# Fitting a nanobody to an archaeal PadR family regulator

The surface this nanobody covers is a stretch of β-sheet, flanked by short loops and the ends of helices, on a PadR family transcriptional regulator from a Candidatus Bathyarchaeota archaeon. All the structures here are computed, and every effect on binding is a judgment from those models, with nothing measured.

Target: MPASIEEDLIRAATRGFSRIFVLWLLSHGSLSGYGIMKKMENLTKRSLNSGTMYPVLYELERGGLIVGEWARKGRRMIKYYYITEEGSKVLENVRELFGKTIGKILLEFLGRI

Starting nanobody: EVQLVESGGGLVQPGGSLRLSCAASGRTSDIKFMAWFRQAPGQEREFVAGIILISRLKLYADSVRGRFTNSRDNSKNTLYLQMNSLRAEDTAVYYCAANVDGEFEDYSSTSDYNYWGQGTLVTVSS

Modelled complex:
């Protein structure tokens, strides 16, 4: 069944912001994929599942914006993700864009200015 | 299981430069993140600079950005801190710290670092 144009637009925006939010979370520390998913659910107040989150992580890692590394946690090996230099540059560019142009557009869109 | 030894501290005039070293030994392959902290008298330890080993991303506190550069010699398991344009406010004991767990809540928080060096004193006399 084809999704509505409204559903498609909302889904695209959500996926776009999810990538930015993952980079932002990883700019402060390192997290497992599960840890990222849990924090994203808290930030967005939306339920996320592995079918939505792991493609985002895969895309970011393939793009060189994050990197995963296995680490020992007790007797287990867990894959933790770290932001890369390129990922940090992208995040800063996005932050600058939000502060100059996108932020103003969003405020006008929301009726704040 | 990881030991960190700082060196290179000393007395320097304002505007001068100093290079600190942190030699790591033991299970150094377990290290995921290394950082420099500093502690002035009567203050808490504060984050100065760090490096994510796998991505080589370098992180700096705003107060030192542009003046301090950290780097790592992988072959010698040594973290360096090049401190330029030193100010009286940079006077502190500088500590090297390492994380081996792989998970951090905050790179600038002391609670997530498993191993610490003994510290090396840097004095910038005005």
């Amino acid at each position: 069944m084809p999704a509505s144009i409204e559903e498609d637009l909302i889904r695209a925006a959500t996926r776009g912001f999810s990538r930015i939010f993952v980079l932002w979370l990883l700019s402060h520390g390192s997290l497992s994929g599960y840890g990222i998913m849990k924090k994203m659910e808290n930030l967005t107040k939306r339920s996320l599942n592995s079918g939505t989150m792991y493609p985002v992580l895969y895309e970011l890692e393939r793009g060189g914006l994050i990197v995963g590394e296995w680490a020992r946690k007790g007797r287990r090996m867990i894959k933790y993700y770290y932001i890369t230099e390129e990922g940090s540059k992208v995040l800063e560019n996005v932050r600058e864009l939000f502060g100059k142009t996108i932020g103003k557009i969003l405020l006008e869109f929301l009726g704040r200015i | 299981e990881v030991q960190l030894v700082e060196s290179g501290g000393g007395l320097v005039q304002p505007g001068g430069s100093l290079r600190l070293s942190c030699a790591a030994s033991g299970r150094t392959s377990d290290i995921k993140f290394m950082a420099w902290f500093r502690q002035a008298p009567g203050q808490e330890r504060e984050f100065v600079a760090g490096i994510i080993l796998i991505s080589r991303l370098k992180l700096y506190a705003d107060s030192v950005r542009g003046r301090f550069t950290n780097s790592r010699d992988n072959s010698k398991n040594t973290l360096y801190l090049q401190m330029n344009s030193l100010r009286a406010e940079d006077t502190a004991v500088y500590y090297c710290a390492a994380n081996v767990d792989g998970e951090f809540e905050d790179y600038s928080s002391t609670s997530d670092y498993n191993y610490w060096g003994q510290g090396t004193l840097v004095t910038v006399s005005s």

Numbering runs sequentially along each chain, without an antibody scheme. In the starting model, the binder's CDR2 lies across target V67, E69 and Y82 and continues along I83, T84 and E85 to S88. CDR3 follows the backbone of target H28, G29 and S30 and reaches target K39, K73 and Y80. From CDR1, binder K32 forms a salt bridge with target E69.

Each variant carries substitutions in the nanobody and is compared with the template, meaning the best design so far.

## 1. I54H, D101E, G102D and Y107E

With I54H, D101E, G102D and Y107E, predicted affinity falls sharply. The variant cannot be placed reliably, so only the old contacts can guide us. Binder I54 rests on target V67, E69 and Y82, G102 hydrogen-bonds to target S30 and Y82, and Y107 lies against target H28 and G29. Putting polar or charged groups at all these places may be too disruptive, while D101 is only peripheral.

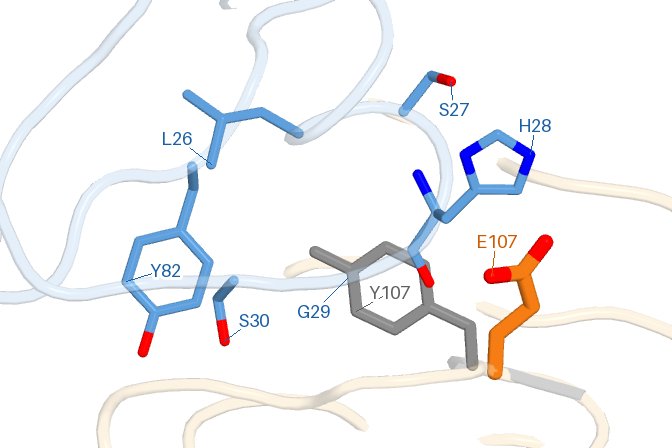
Y107E laid onto the template's pose near target H28, G29 and S30, with the old side chain gray, the new one orange and target residues blue. In every panel, a dashed line is a polar contact in that particular model; some don't hold up in repeat predictions, and the text doesn't count them.

## 2. S55T

With S55T, the modelled complex seems about as tightly bound. Threonine keeps the serine's hydrogen bond to the target I83 backbone and its contact with T84, and adds packing against target V67, Y82 and I83. Binder F104 meanwhile loses touch with target G29. The extra methyl fits without a clear benefit, and the starting design remains the template.

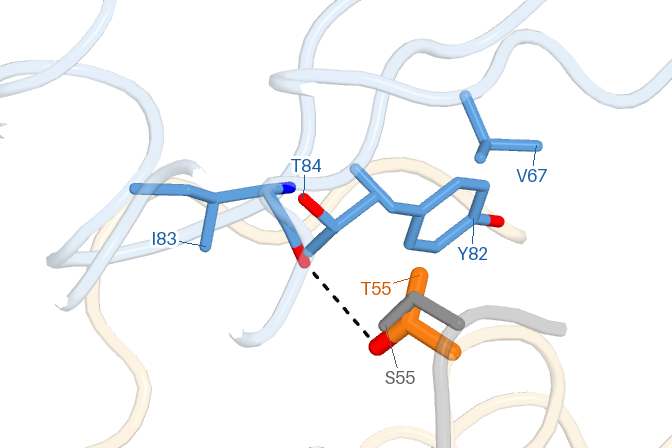
S55T beside target V67, Y82, I83 and T84.

## 3. L57P and G102Q

For L57P with G102Q, the computed verdict is an impaired binder. Proline at 57 in CDR2 still meets target I83, T84 and E85 but falls short of S88. Glutamine at 102 in CDR3 gains target A71 and Y80 while losing the backbone hydrogen bond to Y82. Binder I54 also slips off target V67. Either substitution could be responsible, and neither is kept.

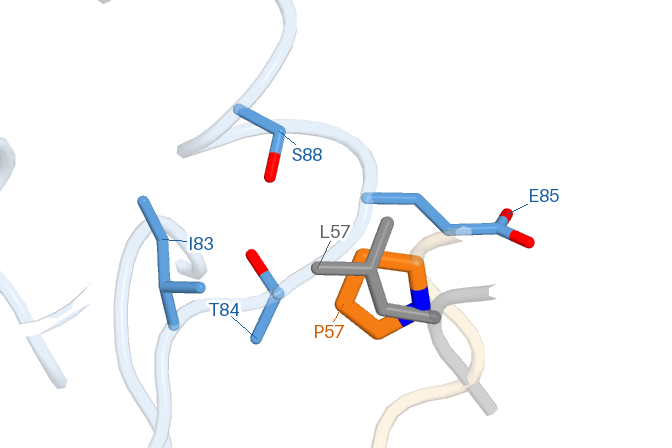
L57P with target I83, T84, E85 and S88.

## 4. S55V

With S55V, the binder's expected affinity drops. Valine touches target V67 and T84 but cannot hydrogen-bond to the I83 backbone, and binder K32 loses its packing against target E69. Valine is nearly the same shape as the tolerated threonine, so the missing hydroxyl is the likely cause.

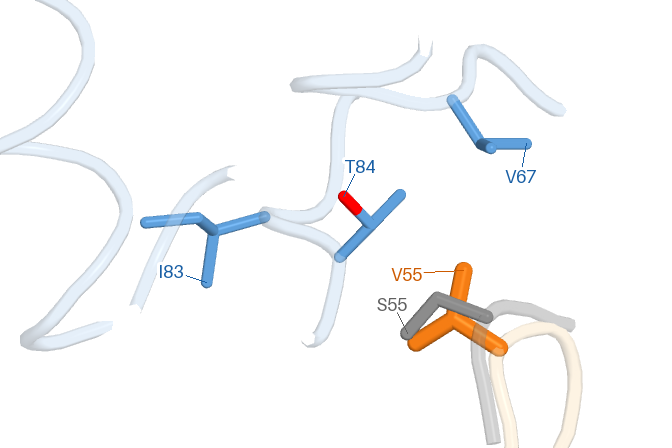
S55V near target V67, I83 and T84.

## 5. I52Q, I54V, S55R and Y107F

With I52Q, I54V, S55R and Y107F, the predicted complex seems far more loosely bound. No dependable pose emerges. In the template, binder I52 and I54 both cover target Y82, and these changes make that cover smaller and more polar. Arginine replaces the small hydroxyl side chain facing target I83, and phenylalanine removes the tyrosine hydroxyl near target G29. Their separate costs are unknown.

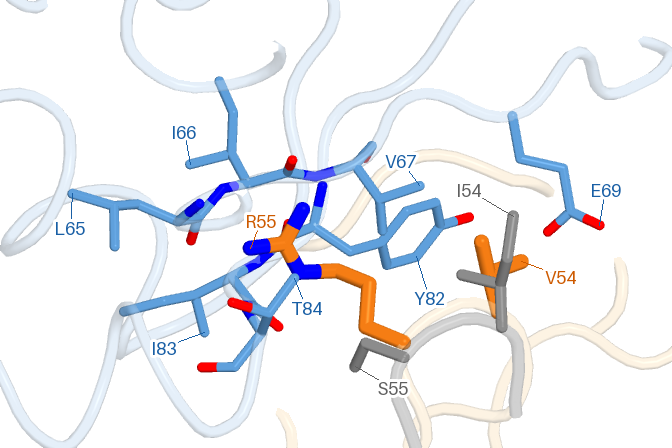
S55R and I54V laid onto the template's pose, with target V67, E69, Y82, I83 and T84.

## 6. F104L

The computed verdict on F104L is an improved binder. Leucine preserves this CDR3 position's backbone hydrogen bonding to target S30 but gives up the ring's contact with G29, and binder L57 loses contact with target I83. These losses do not explain the gain, though a smaller side chain may let the loop settle more easily. This variant becomes the template.

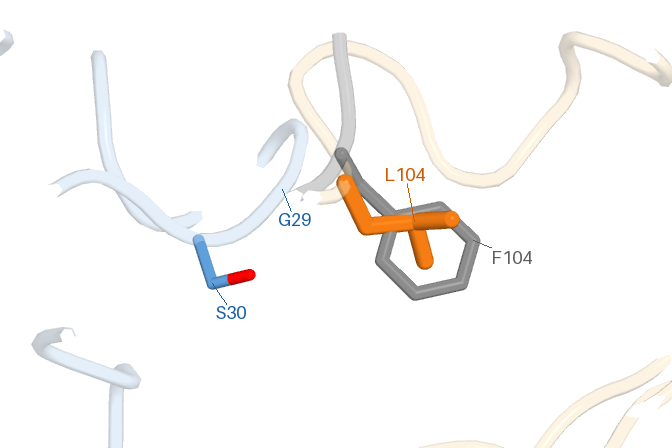
F104L next to target G29 and S30.

## 7. F33I and E105N

With F33I and E105N, predicted affinity stays about where it was. In CDR1, isoleucine reaches target Y82, where phenylalanine only grazed target S30. In CDR3, asparagine gives up the glutamate's salt bridge to target K39 and its packing against L31. Either the bridge is worth little or the new contact offsets it. The template is unchanged.

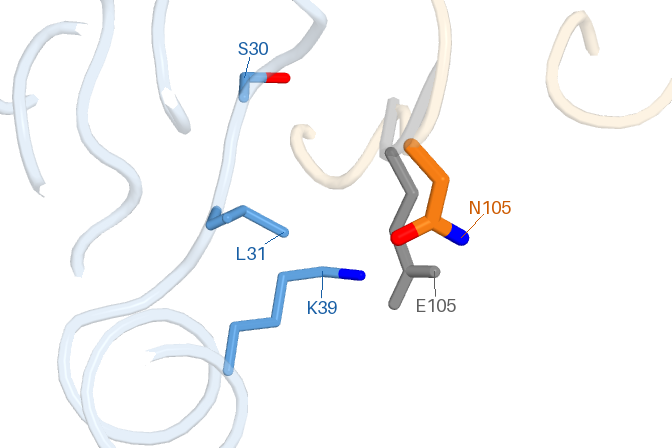
E105N with target S30, L31 and K39.

## 8. I54V, L104F, E105G and Y107I

With I54V, L104F, E105G and Y107I, the modelled complex seems much looser. Valine at 54 keeps the same target partners, and the restored phenylalanine touches target G29, S30 and Y82. Glycine at 105 loses target L31 and K39, while isoleucine at 107 loses the backbone pairing with target H28 and hardly reaches it. Undoing F104L and loosening position 107 are both plausible contributors.

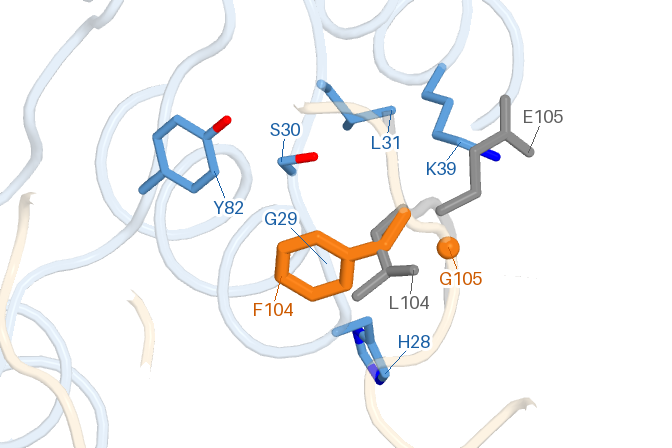
L104F and E105G with target H28, G29, S30, L31, K39 and Y82.

## 9. D106E

D106E comes out as an equivalent binder in the prediction. Both acids merely brush target H28, so the extra methylene finds nothing to engage. Binder L57 regains contact with target I83 to no evident advantage, and the substitution is dropped.

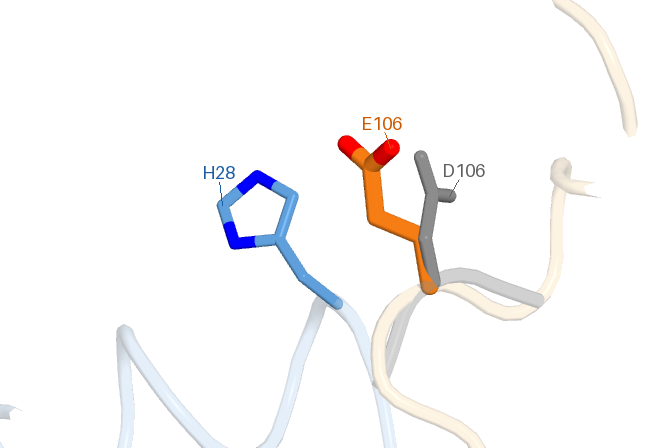
D106E beside target H28.

## 10. G102S, E105D, D106G and Y107L

With G102S, E105D, D106G and Y107L, computed affinity falls. Serine keeps the backbone bonds at 102 and adds contact with target Y80, while leucine at 107 maintains the pairing with target H28. The shorter acid at 105 no longer bridges to target K39, position 106 stays marginal, and binder K32 stops packing against target E69. No single cause stands out.

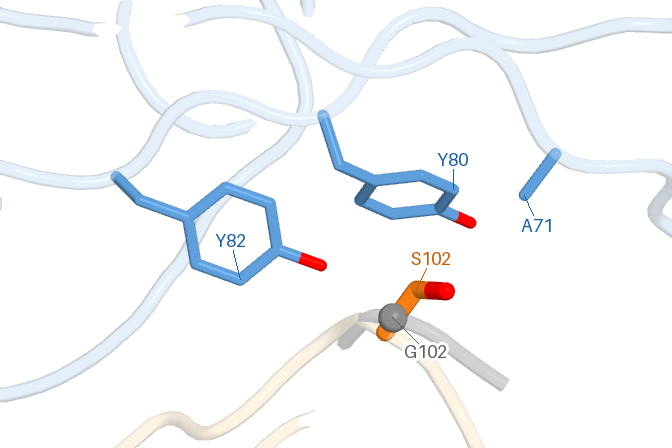
G102S near target A71, Y80 and Y82.

## 11. L57Y and G102P

With L57Y and G102P, the predicted complex seems more tightly bound. Leucine at 57 reached only target E85 and S88 in the template. Tyrosine spans I83 through E85 and hydrogen-bonds to S88, a good chemical match for this partly polar helix start.

Proline at 102 keeps the backbone bonds to target S30 and Y82, adds contact with A71 and Y80, and may stiffen CDR3. The gain comes despite binder K32 losing its packing against target E69. Credit cannot be divided, and both substitutions enter the template.

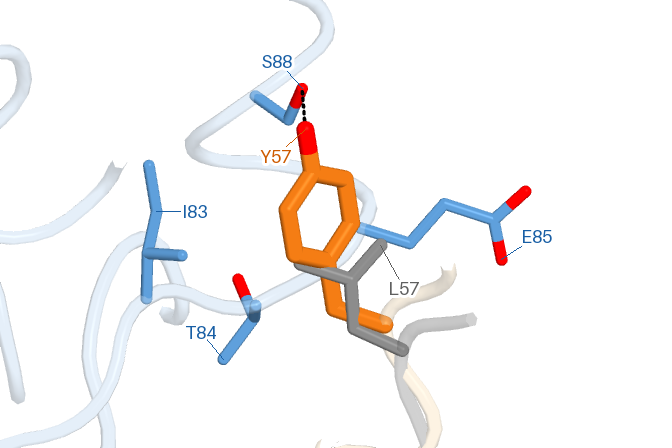
L57Y with target I83, T84, E85 and S88.

## 12. S55T and D106G

For S55T with D106G, the modelled verdict is an equivalent binder. Threonine again extends the packing to target V67, Y82 and I83 while holding the hydrogen bond to the I83 backbone. Glycine at 106, like aspartate, only skims target H28. Neither is carried forward here.

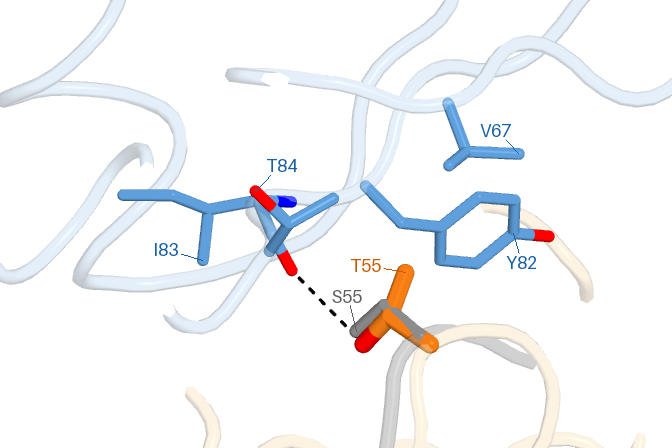
S55T among target V67, Y82, I83 and T84.

## 13. S55T

With S55T alone on this template, expected affinity is essentially unchanged. The hydroxyl still bonds to the target I83 backbone, and the wider packing again brings no clear return. Comparison with the previous variant suggests that D106G is close to neutral too. The template keeps its serine.

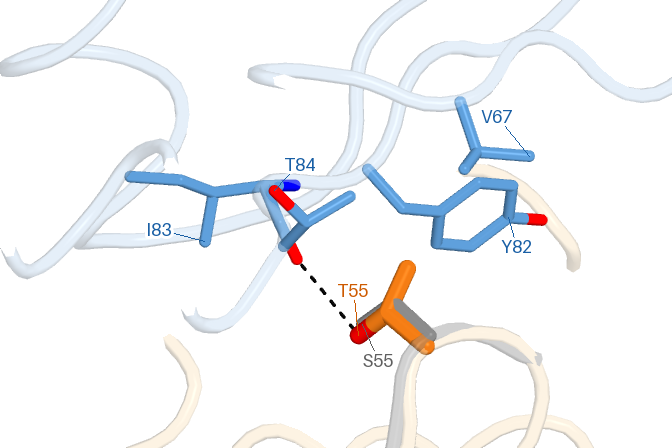
S55T against target V67, Y82, I83 and T84.

## 14. S55T, E105G, D106R and D112S

With S55T, E105G, D106R and D112S, the computed complex seems more tightly bound. Threonine makes its familiar contacts. Glycine at 105 gives up the salt bridge to target K39 and pairs its backbone with target S30, while binder E103 gains a hydrogen bond to target Y80. Arginine at 106 only grazes target H28 and G29, and position 112 has no consistent contact before or after. Binder F33 and P102 shed some packing.

Since S55T alone was neutral, the gain probably needs the CDR3 changes, which make the loop less acidic and may let it reseat. All four substitutions pass into the template.

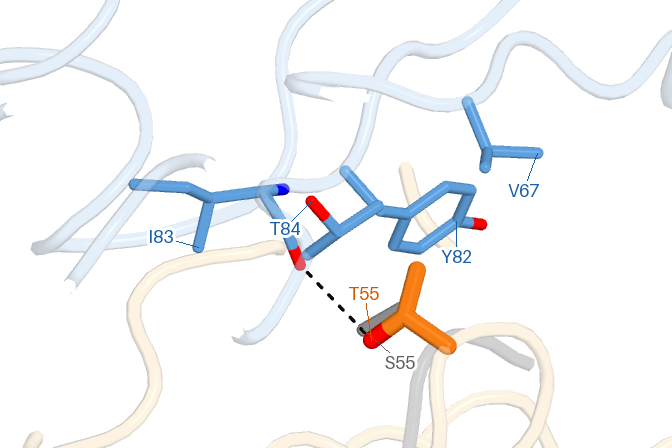
S55T with target V67, Y82, I83 and T84.

## 15. L59S and E103T

The prediction for L59S with E103T is an impaired binder. Threonine at 103 still touches target K73 and Y80, but it loses the hydrogen bond to Y80 and removes a negative charge beside the lysine. Serine at 59 loses only a glancing contact with target S27. That makes E103T the likelier cause, although it is not tested alone.

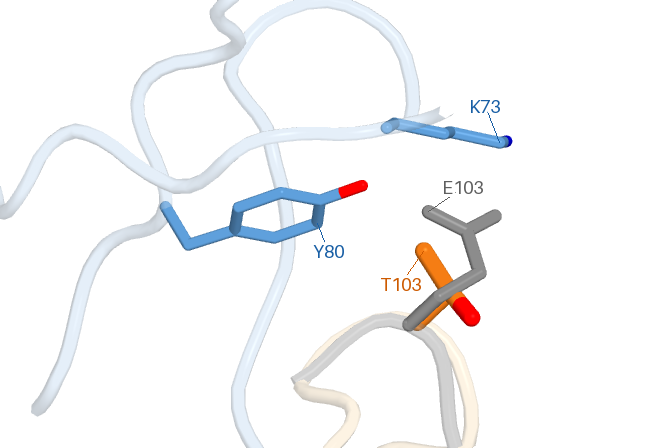
E103T beside target K73 and Y80.

## 16. I54R, Y57V, L59V and Y107W

With I54R, Y57V, L59V and Y107W, predicted affinity drops steeply. Arginine at 54 forms a salt bridge with target E69 but abandons V67 and Y82, and binder K32 loses its own bridge to E69. Binder T55 also comes away from target V67 and Y82. Valine at 57 cannot reach target S88, tryptophan at 107 loses the backbone pairing with target H28, and position 59 remains peripheral. One salt bridge seems simply to replace another while the packing around it erodes.

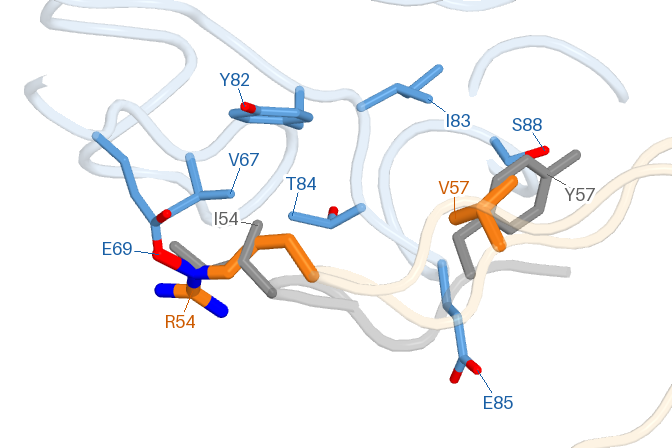
Y57V and I54R with target V67, E69, Y82, I83 and S88.

## 17. T55S, Y57L, L104F and G105E

With T55S, Y57L, L104F and G105E, all reversions to starting residues, the modelled complex seems far more loosely bound. Position 55 loses its wider packing, and 57 loses target I83 and the hydrogen bond to S88. The backbone pairing with target S30 moves from 105 to 104, and the restored glutamate fails to recover its bridge to target K39. Binder E103 also loses its bond to target Y80. Evidently P102, R106 and S112 cannot sustain the predicted gains by themselves.

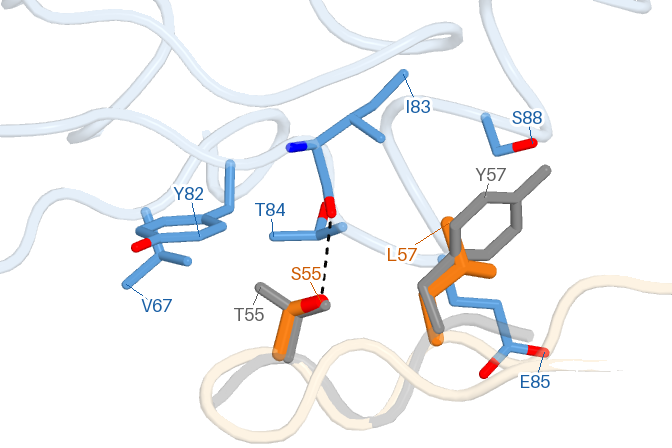
Y57L and T55S with target V67, Y82, I83, T84, E85 and S88.

## 18. F33R, I54L, P102L and G105N

For F33R, I54L, P102L and G105N, the computed verdict is a severely impaired binder. Arginine at 33 gains a hydrogen bond to target S30, but both 102 and 105 lose their backbone bonds to it, with binder L104 taking up the pairing. Leucine at 102 touches target A71 and Y80, leucine at 54 misses target V67, and binder E103 loses its bond to target Y80. The new contacts appear to be poor compensation for a shifted CDR3.

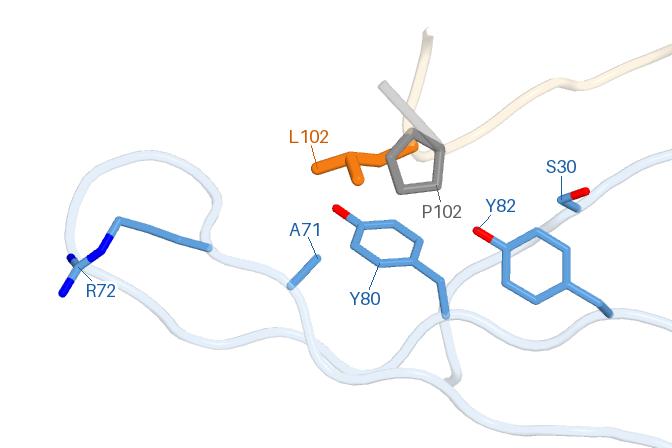
P102L near target S30, A71, Y80 and Y82.

## 19. K32N, P102W, G105Y and Y107F

With K32N, P102W, G105Y and Y107F, expected affinity falls a long way. Asparagine at 32 forfeits the salt bridge to target E69. Tyrosine at 105 loses the pairing with target S30, which again passes to binder L104, and binder E103 loses its bond to target Y80. Tryptophan at 102 and phenylalanine at 107 keep their backbone bonds and even add contacts. The lost bridge and the loop shift are the more visible suspects, though nothing here separates them.

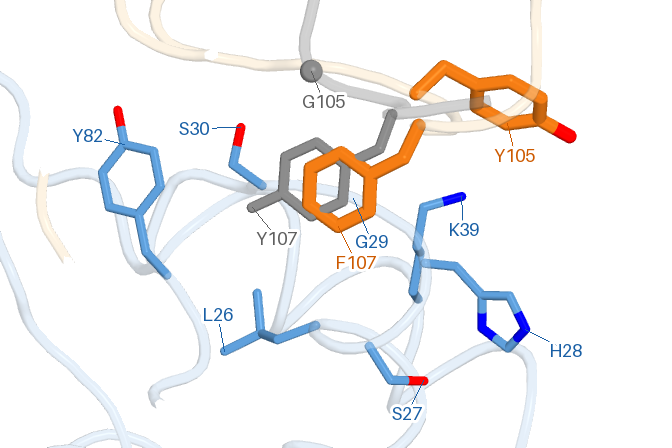
Y107F and G105Y with target S27, H28, G29, S30 and K39.

## What this target wants from a binder

The best design is variant 14, which carries S55T, L57Y, G102P, F104L, E105G, D106R and D112S. Its interface is modelled with confidence, and it is predicted to bind far better than the starting nanobody.

Final nanobody: EVQLVESGGGLVQPGGSLRLSCAASGRTSDIKFMAWFRQAPGQEREFVAGIILITRYKLYADSVRGRFTNSRDNSKNTLYLQMNSLRAEDTAVYYCAANVDPELGRYSSTSSYNYWGQGTLVTVSS

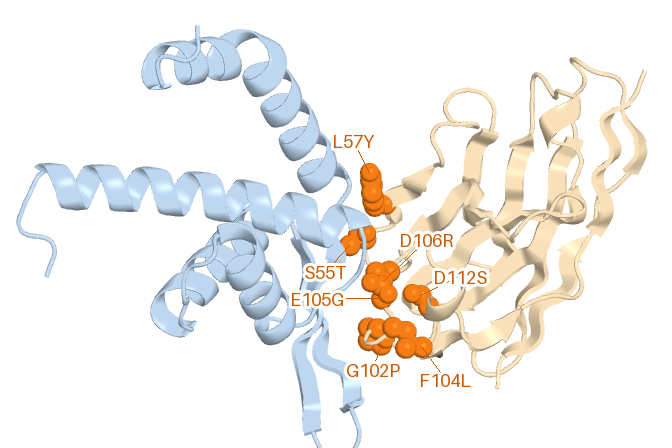
The final complex, with the target pale blue, the binder pale orange and side chains that differ from the start as orange spheres.

In CDR2, the predictions favor hydrophobic cover for target V67 and Y82, with isoleucines at binder positions 52 and 54. Position 55 needs a small hydroxyl side chain, serine or threonine, for the target I83 backbone. At 57 they favor a tyrosine long enough to bond to target S88. Binder K32 in CDR1 supplies a positive partner for target E69.

In CDR3, they favor a backbone that fits along target H28 to S30, with proline at 102, leucine rather than phenylalanine at 104, glycine at 105 and tyrosine at 107. Glutamate at 103 suits target K73 and Y80. The salt bridge to target K39 appears dispensable, and position 106 is tolerant.

The predictions argue against removing the hydroxyl at 55, shortening 57 or 103, and putting bulky residues at 102 and 105. Every variant that replaces I54 or Y107 also fares worse. Apart from the results at 55, 104 and 106, these preferences rest on combined substitutions, so they are firmer as a set than one by one.